# Nanobody design against a cyanobacterial response regulatory domain

The site on this response regulatory domain-containing protein from Cyanobacteriota posed a mixed chemical problem. Along a strand and the neighbouring loops and helices, nonpolar side chains lay among polar backbone groups, so a binder had to cover a greasy surface while replacing hydrogen bonds to water. All structures and binding outcomes here were computed, and none came from an assay.

Target sequence: MSKTVLIVDDEADALAIAVLALQMKTDWILLQASSGHQALEIILEQKPDLILLDMMMPDMDGRATLKKIREKYDSQALPVILVTAKVQPISQTGIDPNDVTTVFIKPFRPLELADQIRTVLGWSN

Starting nanobody (VHH) sequence: QVQLVESGGGLVQAGGSLRLSCAASGFTLSRFDAAWFRRAPGKEREFVAAIRRGDGPTYYADSVKGRFTISRDHAKNTVSLQMNSLRPEDTAVYYCAADLALLAPVDREENYDYWGQGTRVTVSA

This is the structural model for those sequences.
Amino acid sequence: MSKTVLIVDDEADALAIAVLALQMKTDWILLQASSGHQALEIILEQKPDLILLDMMMPDMDGRATLKKIREKYDSQALPVILVTAKVQPISQTGIDPNDVTTVFIKPFRPLELADQIRTVLGWSN
Amino acid sequence: QVQLVESGGGLVQAGGSLRLSCAASGFTLSRFDAAWFRRAPGKEREFVAAIRRGDGPTYYADSVKGRFTISRDHAKNTVSLQMNSLRPEDTAVYYCAADLALLAPVDREENYDYWGQGTRVTVSA
């Protein structure tokens, strides 16, 4: 079964690297957003099976985007993996650990990204 | 309302044993990498032991290898530290910590999101 993954990152290079890494290893449908606002628009049109959500974005950061997502979908309905450079502990951001599946640290290891997602979410292949 | 609470500390003679326990509430501890750190009087906090999330591998500081064992009890939502062959230099306040980020270094206290208040262990000569 093909999965749909939404990748949200305001940095074009980071977004492209994540998309390429997943295209190389999966048949998943990859949706892209360059902002929290764009991500919310996409989610309204097509609910993904997973969101990779960058923490540090201008205007509407990952924390604010996650809050909006959780107004409509709980963690079982729409898993979210946060992506961060881990400049500060996640506990200092006010994020409830029950609202996210896990946290990935940038930069990604491209050859491992798809398998890490499969393992964390229990997806087959 | 995420909380870690340590217990099991106390006074013990050199050569003795103690078992520390760290209970989590408000989240499932097995989703996190968990660790024990300690702070001896007049010293900085140092790494003791860690266990990767789930039933993942264990890691130990050189000073405690072969004497201390970290383990999980998933049903009780706890992590324990079995301390055998205790020495006076093991005297410290012991802290439980948890880190949600995937594959972060286990021995860096800066990577841990949640901390308990600590439990005191005193080893008399």
């Amino acid at each position: 079964m093909s999965k749909t993954v939404l990748i949200v990152d305001d940095e074009a290079d980071a977004l492209a690297i994540a998309v390429l890494a997943l295209q190389m290893k999966t048949d998943w449908i990859l949706l892209q957003a360059s902002s929290g606002h764009q991500a919310l628009e996409i989610i309204l049109e097509q609910k993904p099976d997973l969101i990779l959500l960058d923490m540090m974005m201008p205007d509407m950061d990952g924390r604010a985007t996650l809050k909006k997502i959780r107004e409509k979908y709980d963690s079982q309905a729409l898993p979210v993996i946060l992506v961060t450079a881990k400049v500060q502990p996640i506990s200092q951001t006010g994020i409830d650990p029950n609202d996210v599946t896990t946290v990935f640290i940038k930069p990604f290891r491209p050859l491992e990204l798809a398998d890490q997602i499969r393992t964390v979410l229990g997806w087959s292949n | 309302q995420v909380q870690l609470v340590e217990s099991g500390g106390g006074l013990v003679q050199a050569g003795g044993s103690l078992r520390l326990s760290c209970a989590a509430s408000g989240f499932t501890l097995s989703r996190f990498d968990a660790a024990w750190f300690r702070r001896a009087p007049g010293k900085e906090r140092e790494f003791v032991a860690a266990i990767r999330r789930g039933d993942g591998p264990t890691y130990y500081a050189d000073s405690v290898k072969g004497r201390f064992t970290i383990s999980r009890d998933h049903a009780k939502n706890t992590v324990s530290l079995q301390m055998n062959s205790l020495r006076p230099e093991d005297t410290a306040v012991y802290y439980c910590a948890a880190d949600l980020a995937l594959l972060a270094p286990v021995d860096r206290e800066e990577n841990y999101d949640y901390w308990g208040q600590g439990t005191r262990v005193t080893v008399s000569a």

Residues were numbered sequentially along each chain, without an antibody numbering scheme. Each round made one substitution in the baseline, the best design up to that point.

Round 1. Introducing A101Y into the binder decreased its predicted affinity. In CDR3, A101 had rested against V103 and I105 of the target strand, whereas the tyrosine variant could not be placed reliably. A space that suited a methyl group was probably too tight for an aromatic ring.

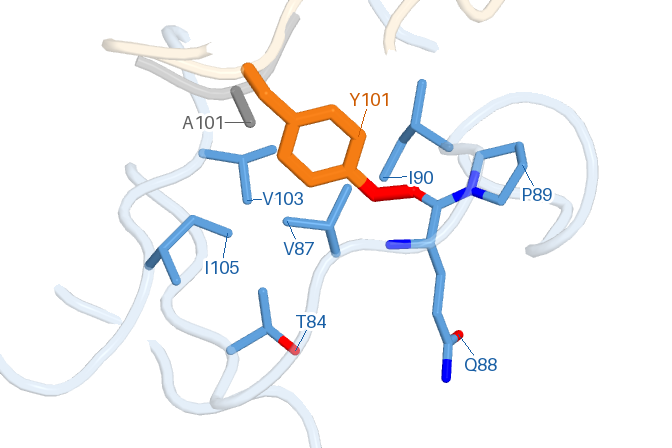
A101Y near target V87, I90, V103 and I105, with the old side chain in gray, the new one in orange and target residues in blue. These views use one predicted model apiece and draw its polar contacts as dashes; a bond that most other predictions lack is treated as absent in the text.

Round 2. For the modelled complex, D113I was an affinity-reducing change. D113 in CDR3 had lain against target I90 and hydrogen-bonded to its backbone, while its own backbone bonded to target S91. The variant had no dependable binding geometry, perhaps because a branched hydrocarbon could not reproduce that polar fit.

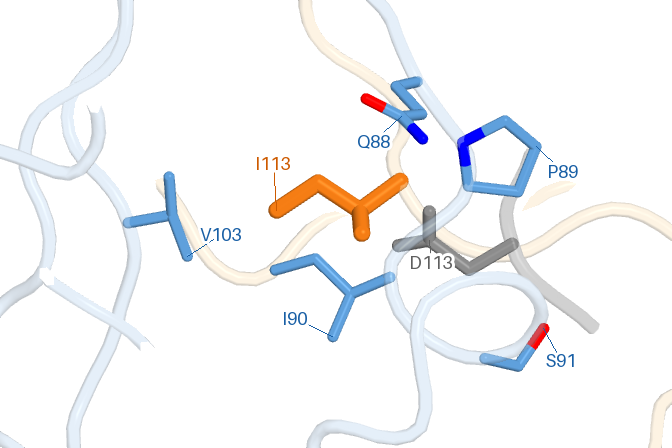
D113I beside target P89, I90 and S91.

Round 3. After L103G, the binder was predicted to hold the target more loosely than the baseline did. L103 in CDR3 had only grazed target Q116, yet the variant's placement became uncertain. So light a contact explained little, though glycine may have made the loop too flexible.

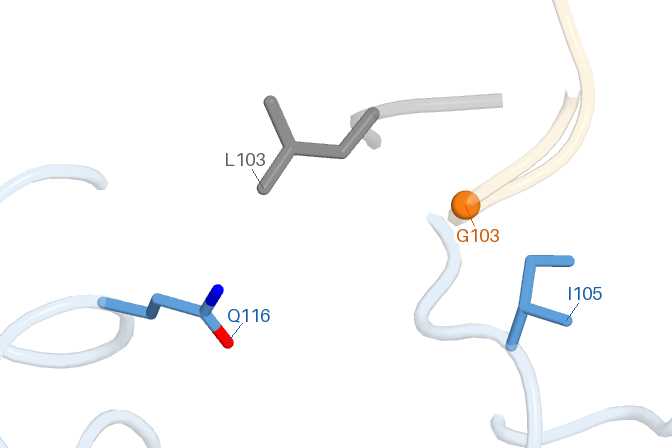
L103G laid onto the earlier design's pose, with target I105 and Q116.

Round 4. Within the binder, L102Y greatly increased predicted affinity, and the variant became the baseline. Like leucine, this CDR3 tyrosine paired backbone to backbone with target V103 and lay against target F104, Q116 and V120, although binder A101 lost its contact with V103. With the partners of position 102 unchanged, the gain may have come from a broad, polar-tipped ring fitting this partly aromatic, partly polar patch better.

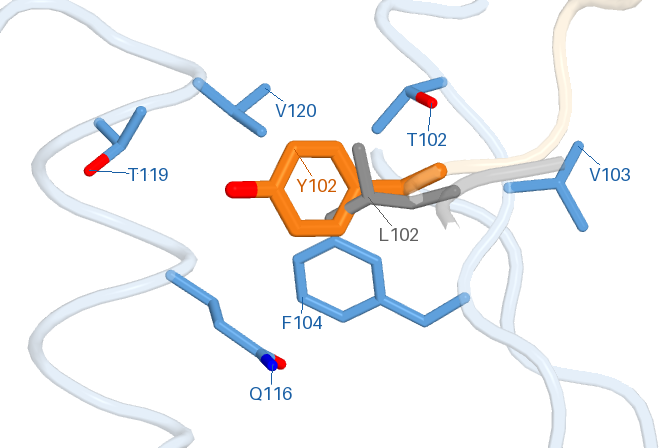
L102Y among target V103, F104, Q116 and V120.

Round 5. When it came to P105A, computed binding got much worse. P105 in CDR3 had made no lasting contact with the target, so the contacts did not explain why the variant lacked a reliable pose. The proline ring may have held the loop in its binding shape.

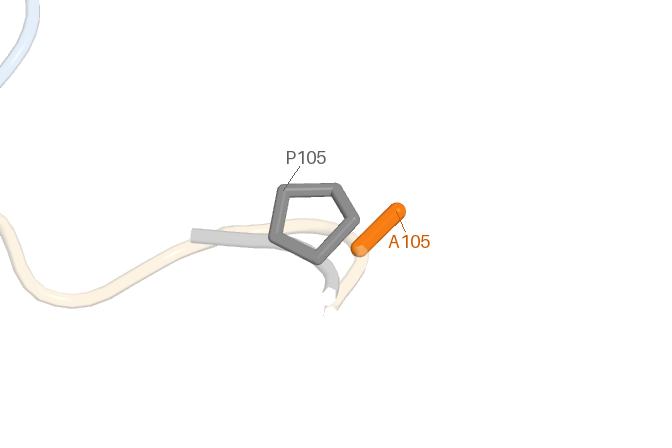
P105A, with no target residue close enough to draw.

Round 6. Introducing L100Y sharply decreased predicted affinity. L100 in CDR3 had nestled among target I90, P97 and T102, with a backbone hydrogen bond to T102. No convincing arrangement emerged for the variant, suggesting that the longer, rigid tyrosine did not fit there.

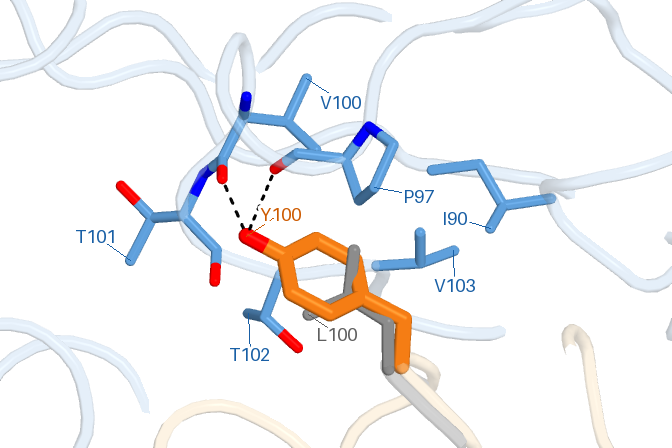
L100Y among target I90, P97, T102 and V103.

Round 7. In the modelled complex, R53L was a strongly affinity-reducing substitution. R53 had reached from CDR2 to hydrogen-bond with target T102, while leucine made no persistent contact. Its shorter, nonpolar side chain could not supply that bond, which likely accounted for the loss.

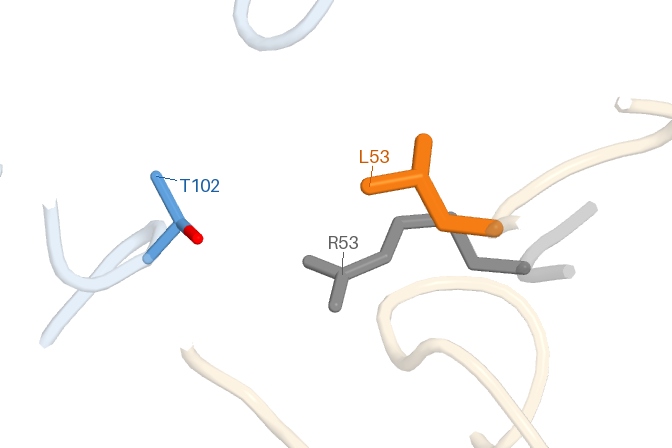
R53L with target T102.

Round 8. After D113E, the binder's predicted grip was far looser than the baseline's. Glutamate kept the aspartate's contact with target P89 and hydrogen-bonded to the backbone of target I90 and S91. However, it no longer packed against I90, and binder Y114 lost contact with target P97. Together with round 2, this suggested that the position needed both polarity and a short reach.

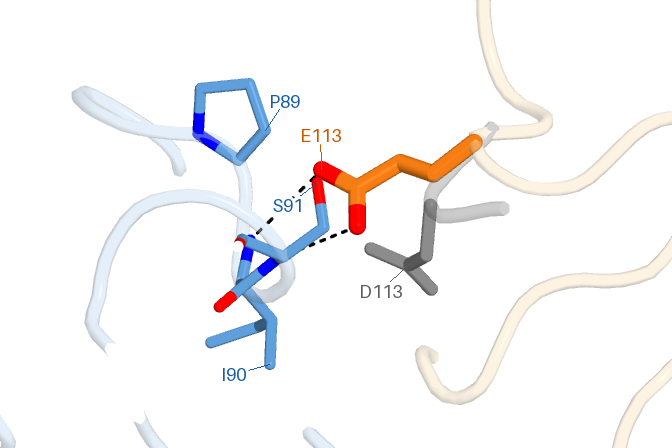
D113E beside target P89, I90 and S91.

Round 9. Within CDR1, R31K decreased the binder's computed affinity. R31 had hydrogen-bonded to the backbone of target P97, V100 and T101, but lysine found no stable partner. Positive charge alone seemed insufficient, as arginine's flat guanidinium group can span backbone carbonyls in a way that a single amine cannot easily match.

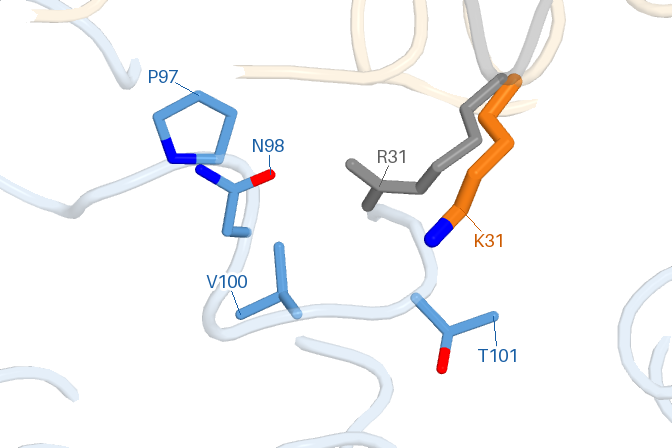
R31K near target P97, N98, V100 and T101.

Round 10. As for R31L, predicted binding got much worse. Leucine had no side-chain donors to replace the arginine's bonds to the target backbone, and the variant could not be positioned with confidence. It may have left those carbonyls facing a nonpolar group.

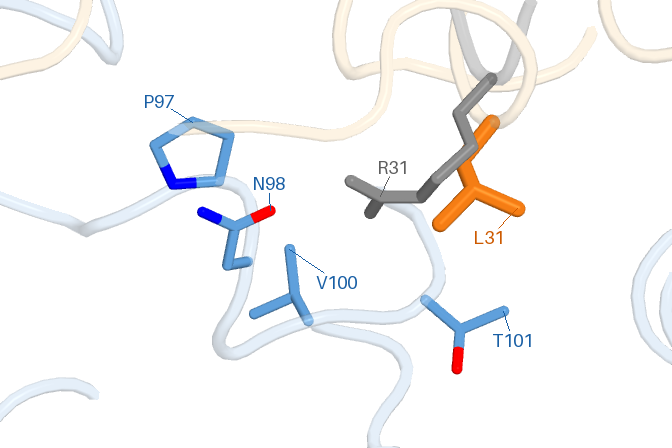
R31L near target P97, N98, V100 and T101.

Round 11. Introducing Y114D greatly decreased predicted affinity. Y114, at the end of CDR3, had covered target S91 and P97, whereas aspartate only brushed P97. Aromatic rings pack well against proline, and a small charged group was probably a poor replacement for that surface.

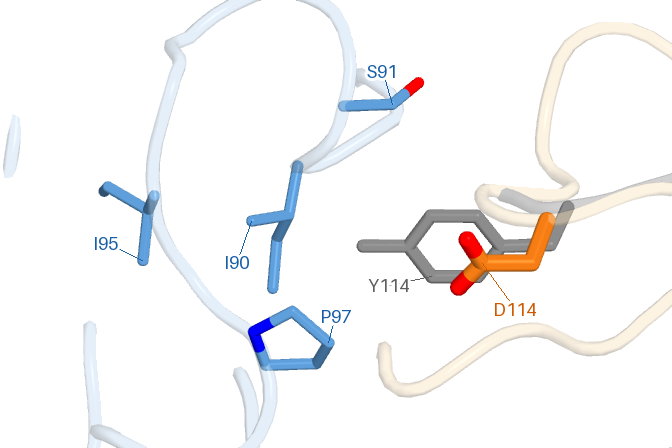
Y114D with target I90, S91, I95 and P97.

Round 12. For the modelled complex, D99L was a strongly affinity-enhancing change, and it joined L102Y in the baseline. D99 in CDR3 had formed a salt bridge with target K86 in the starting design, but by this round it had no regular target contact, and neither did leucine. Elsewhere, binder A101, A104 and Y114 gained contacts with target V103, V87 and I90, respectively, while binder L100 lost target P97. The benefit therefore seemed indirect, perhaps arising from how the loop settled.

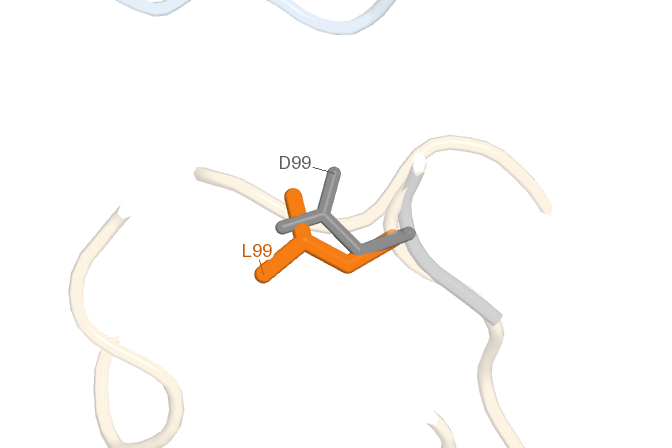
D99L, with no target residue close enough to draw.

Round 13. After A104S, the binder was predicted to hold on about as tightly as the baseline, which was retained. Serine gave up this CDR3 alanine's contact with target V87. Binder Y114 also lost target I90, while binder L100 regained target P97. These shifts were presumably minor or offset one another.

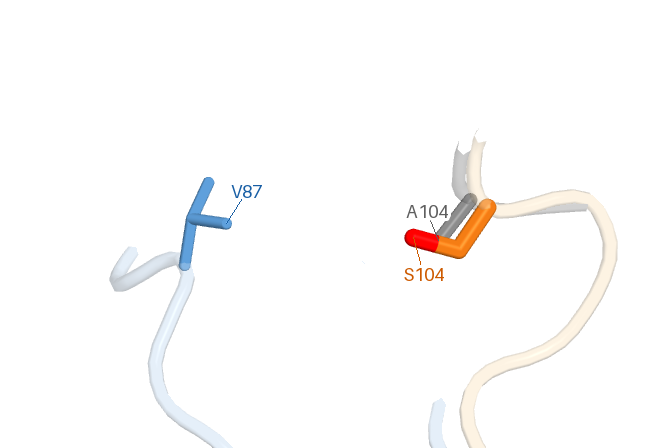
A104S with target V87.

Round 14. Within CDR3, L100G sharply lowered computed affinity. It removed the side chain that had lain against target I90, T102 and V103, and the variant had no well-defined pose. Taken with round 6, this pointed to a need for a medium-sized nonpolar residue.

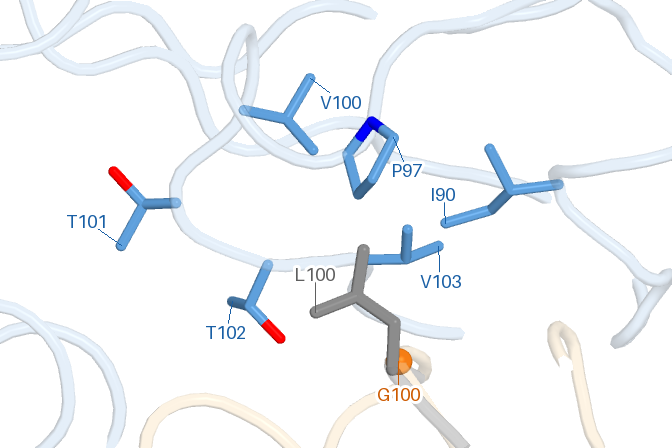
L100G among target I90, P97, T102 and V103.

Round 15. With A101P, predicted binding got worse. Proline kept the alanine's contact with target V103, but binder L100, A104 and Y114 lost target V103, V87 and I90, respectively. In exchange, L100 touched target P97 and binder D113 bonded to the backbone of target S91. Proline's constrained backbone may have shifted the loop at a spot that already seemed cramped.

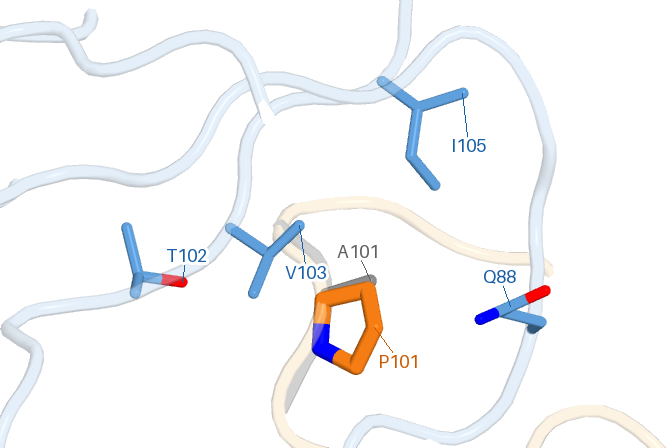
A101P near target Q88, T102, V103 and I105.

Round 16. Introducing Y114Q decreased the binder's expected affinity. Tyrosine had pressed against target I90, S91 and P97, whereas glutamine only skimmed S91 and P97, and binder framework residue V2 also lost P97. As in round 11, a polar side chain without the ring appeared unable to cover this patch.

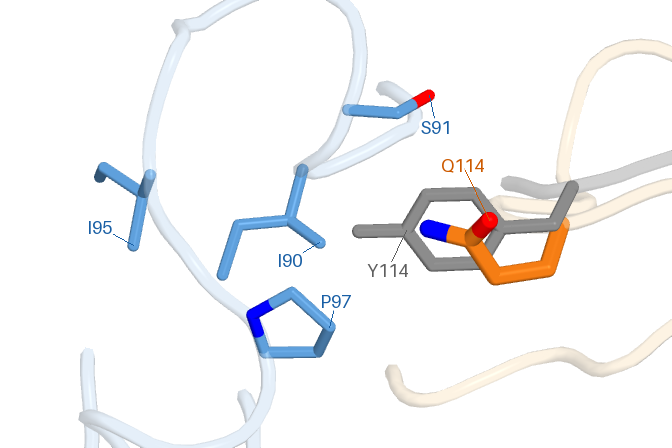
Y114Q with target I90, S91, I95 and P97.

Round 17. In the modelled complex, R31N was an affinity-reducing substitution. The arginine's bonds to the backbone of target P97, V100 and T101 disappeared, with nothing consistent in their place. Asparagine can donate hydrogen bonds, but it was probably too short to reach.

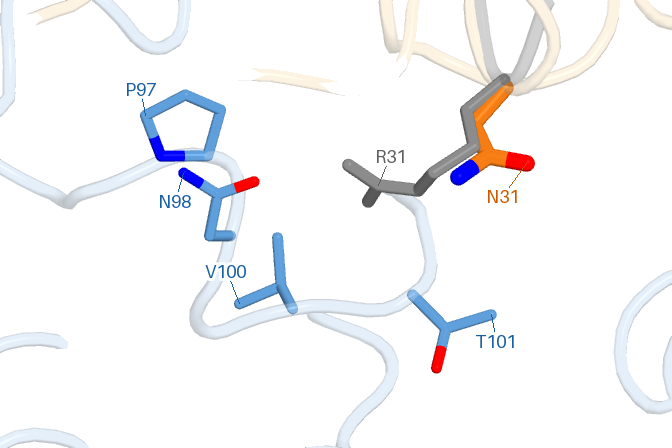
R31N near target P97, N98, V100 and T101.

The best design overall was D99L/L102Y. It was predicted to bind far better than the starting nanobody, and its interface was modelled with confidence.

Final sequence: QVQLVESGGGLVQAGGSLRLSCAASGFTLSRFDAAWFRRAPGKEREFVAAIRRGDGPTYYADSVKGRFTISRDHAKNTVSLQMNSLRPEDTAVYYCAALLAYLAPVDREENYDYWGQGTRVTVSA

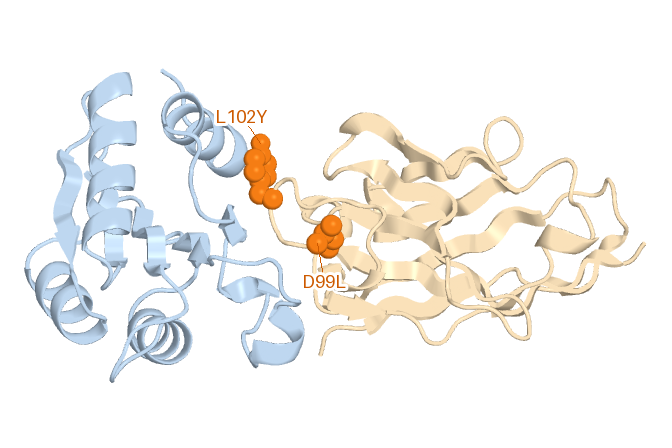
The whole final complex, with the target in pale blue, the binder in pale orange and the D99L/L102Y side chains as orange spheres.

The predictions favored an interface carried mainly by the binder's CDR3. Along the target strand, they preferred a medium-sized aliphatic residue at binder position 100, a small alanine at 101, and tyrosine at 102, paired with the backbone of target V103 and lying against F104, Q116 and V120. Around target I90, S91 and P97, they preferred a short aspartate at binder position 113 and an aromatic ring at 114. Outside CDR3, they favored long hydrogen-bond donors: binder R31 for the backbone of target P97, V100 and T101, and binder R53 for target T102.

Binder residues with little direct contact also mattered, possibly through loop shape, with leucine favored over aspartate at 99, leucine over glycine at 103 and proline over alanine at 105. Position 104 tolerated serine. The predictions argued against tyrosine or glycine at 100, tyrosine or proline at 101, and removing the ring at 114 or the polar groups at 31, 53 and 113. Even the charge-preserving substitutions R31K and D113E were disfavored, which suggested that reach and geometry mattered at those positions beyond charge alone.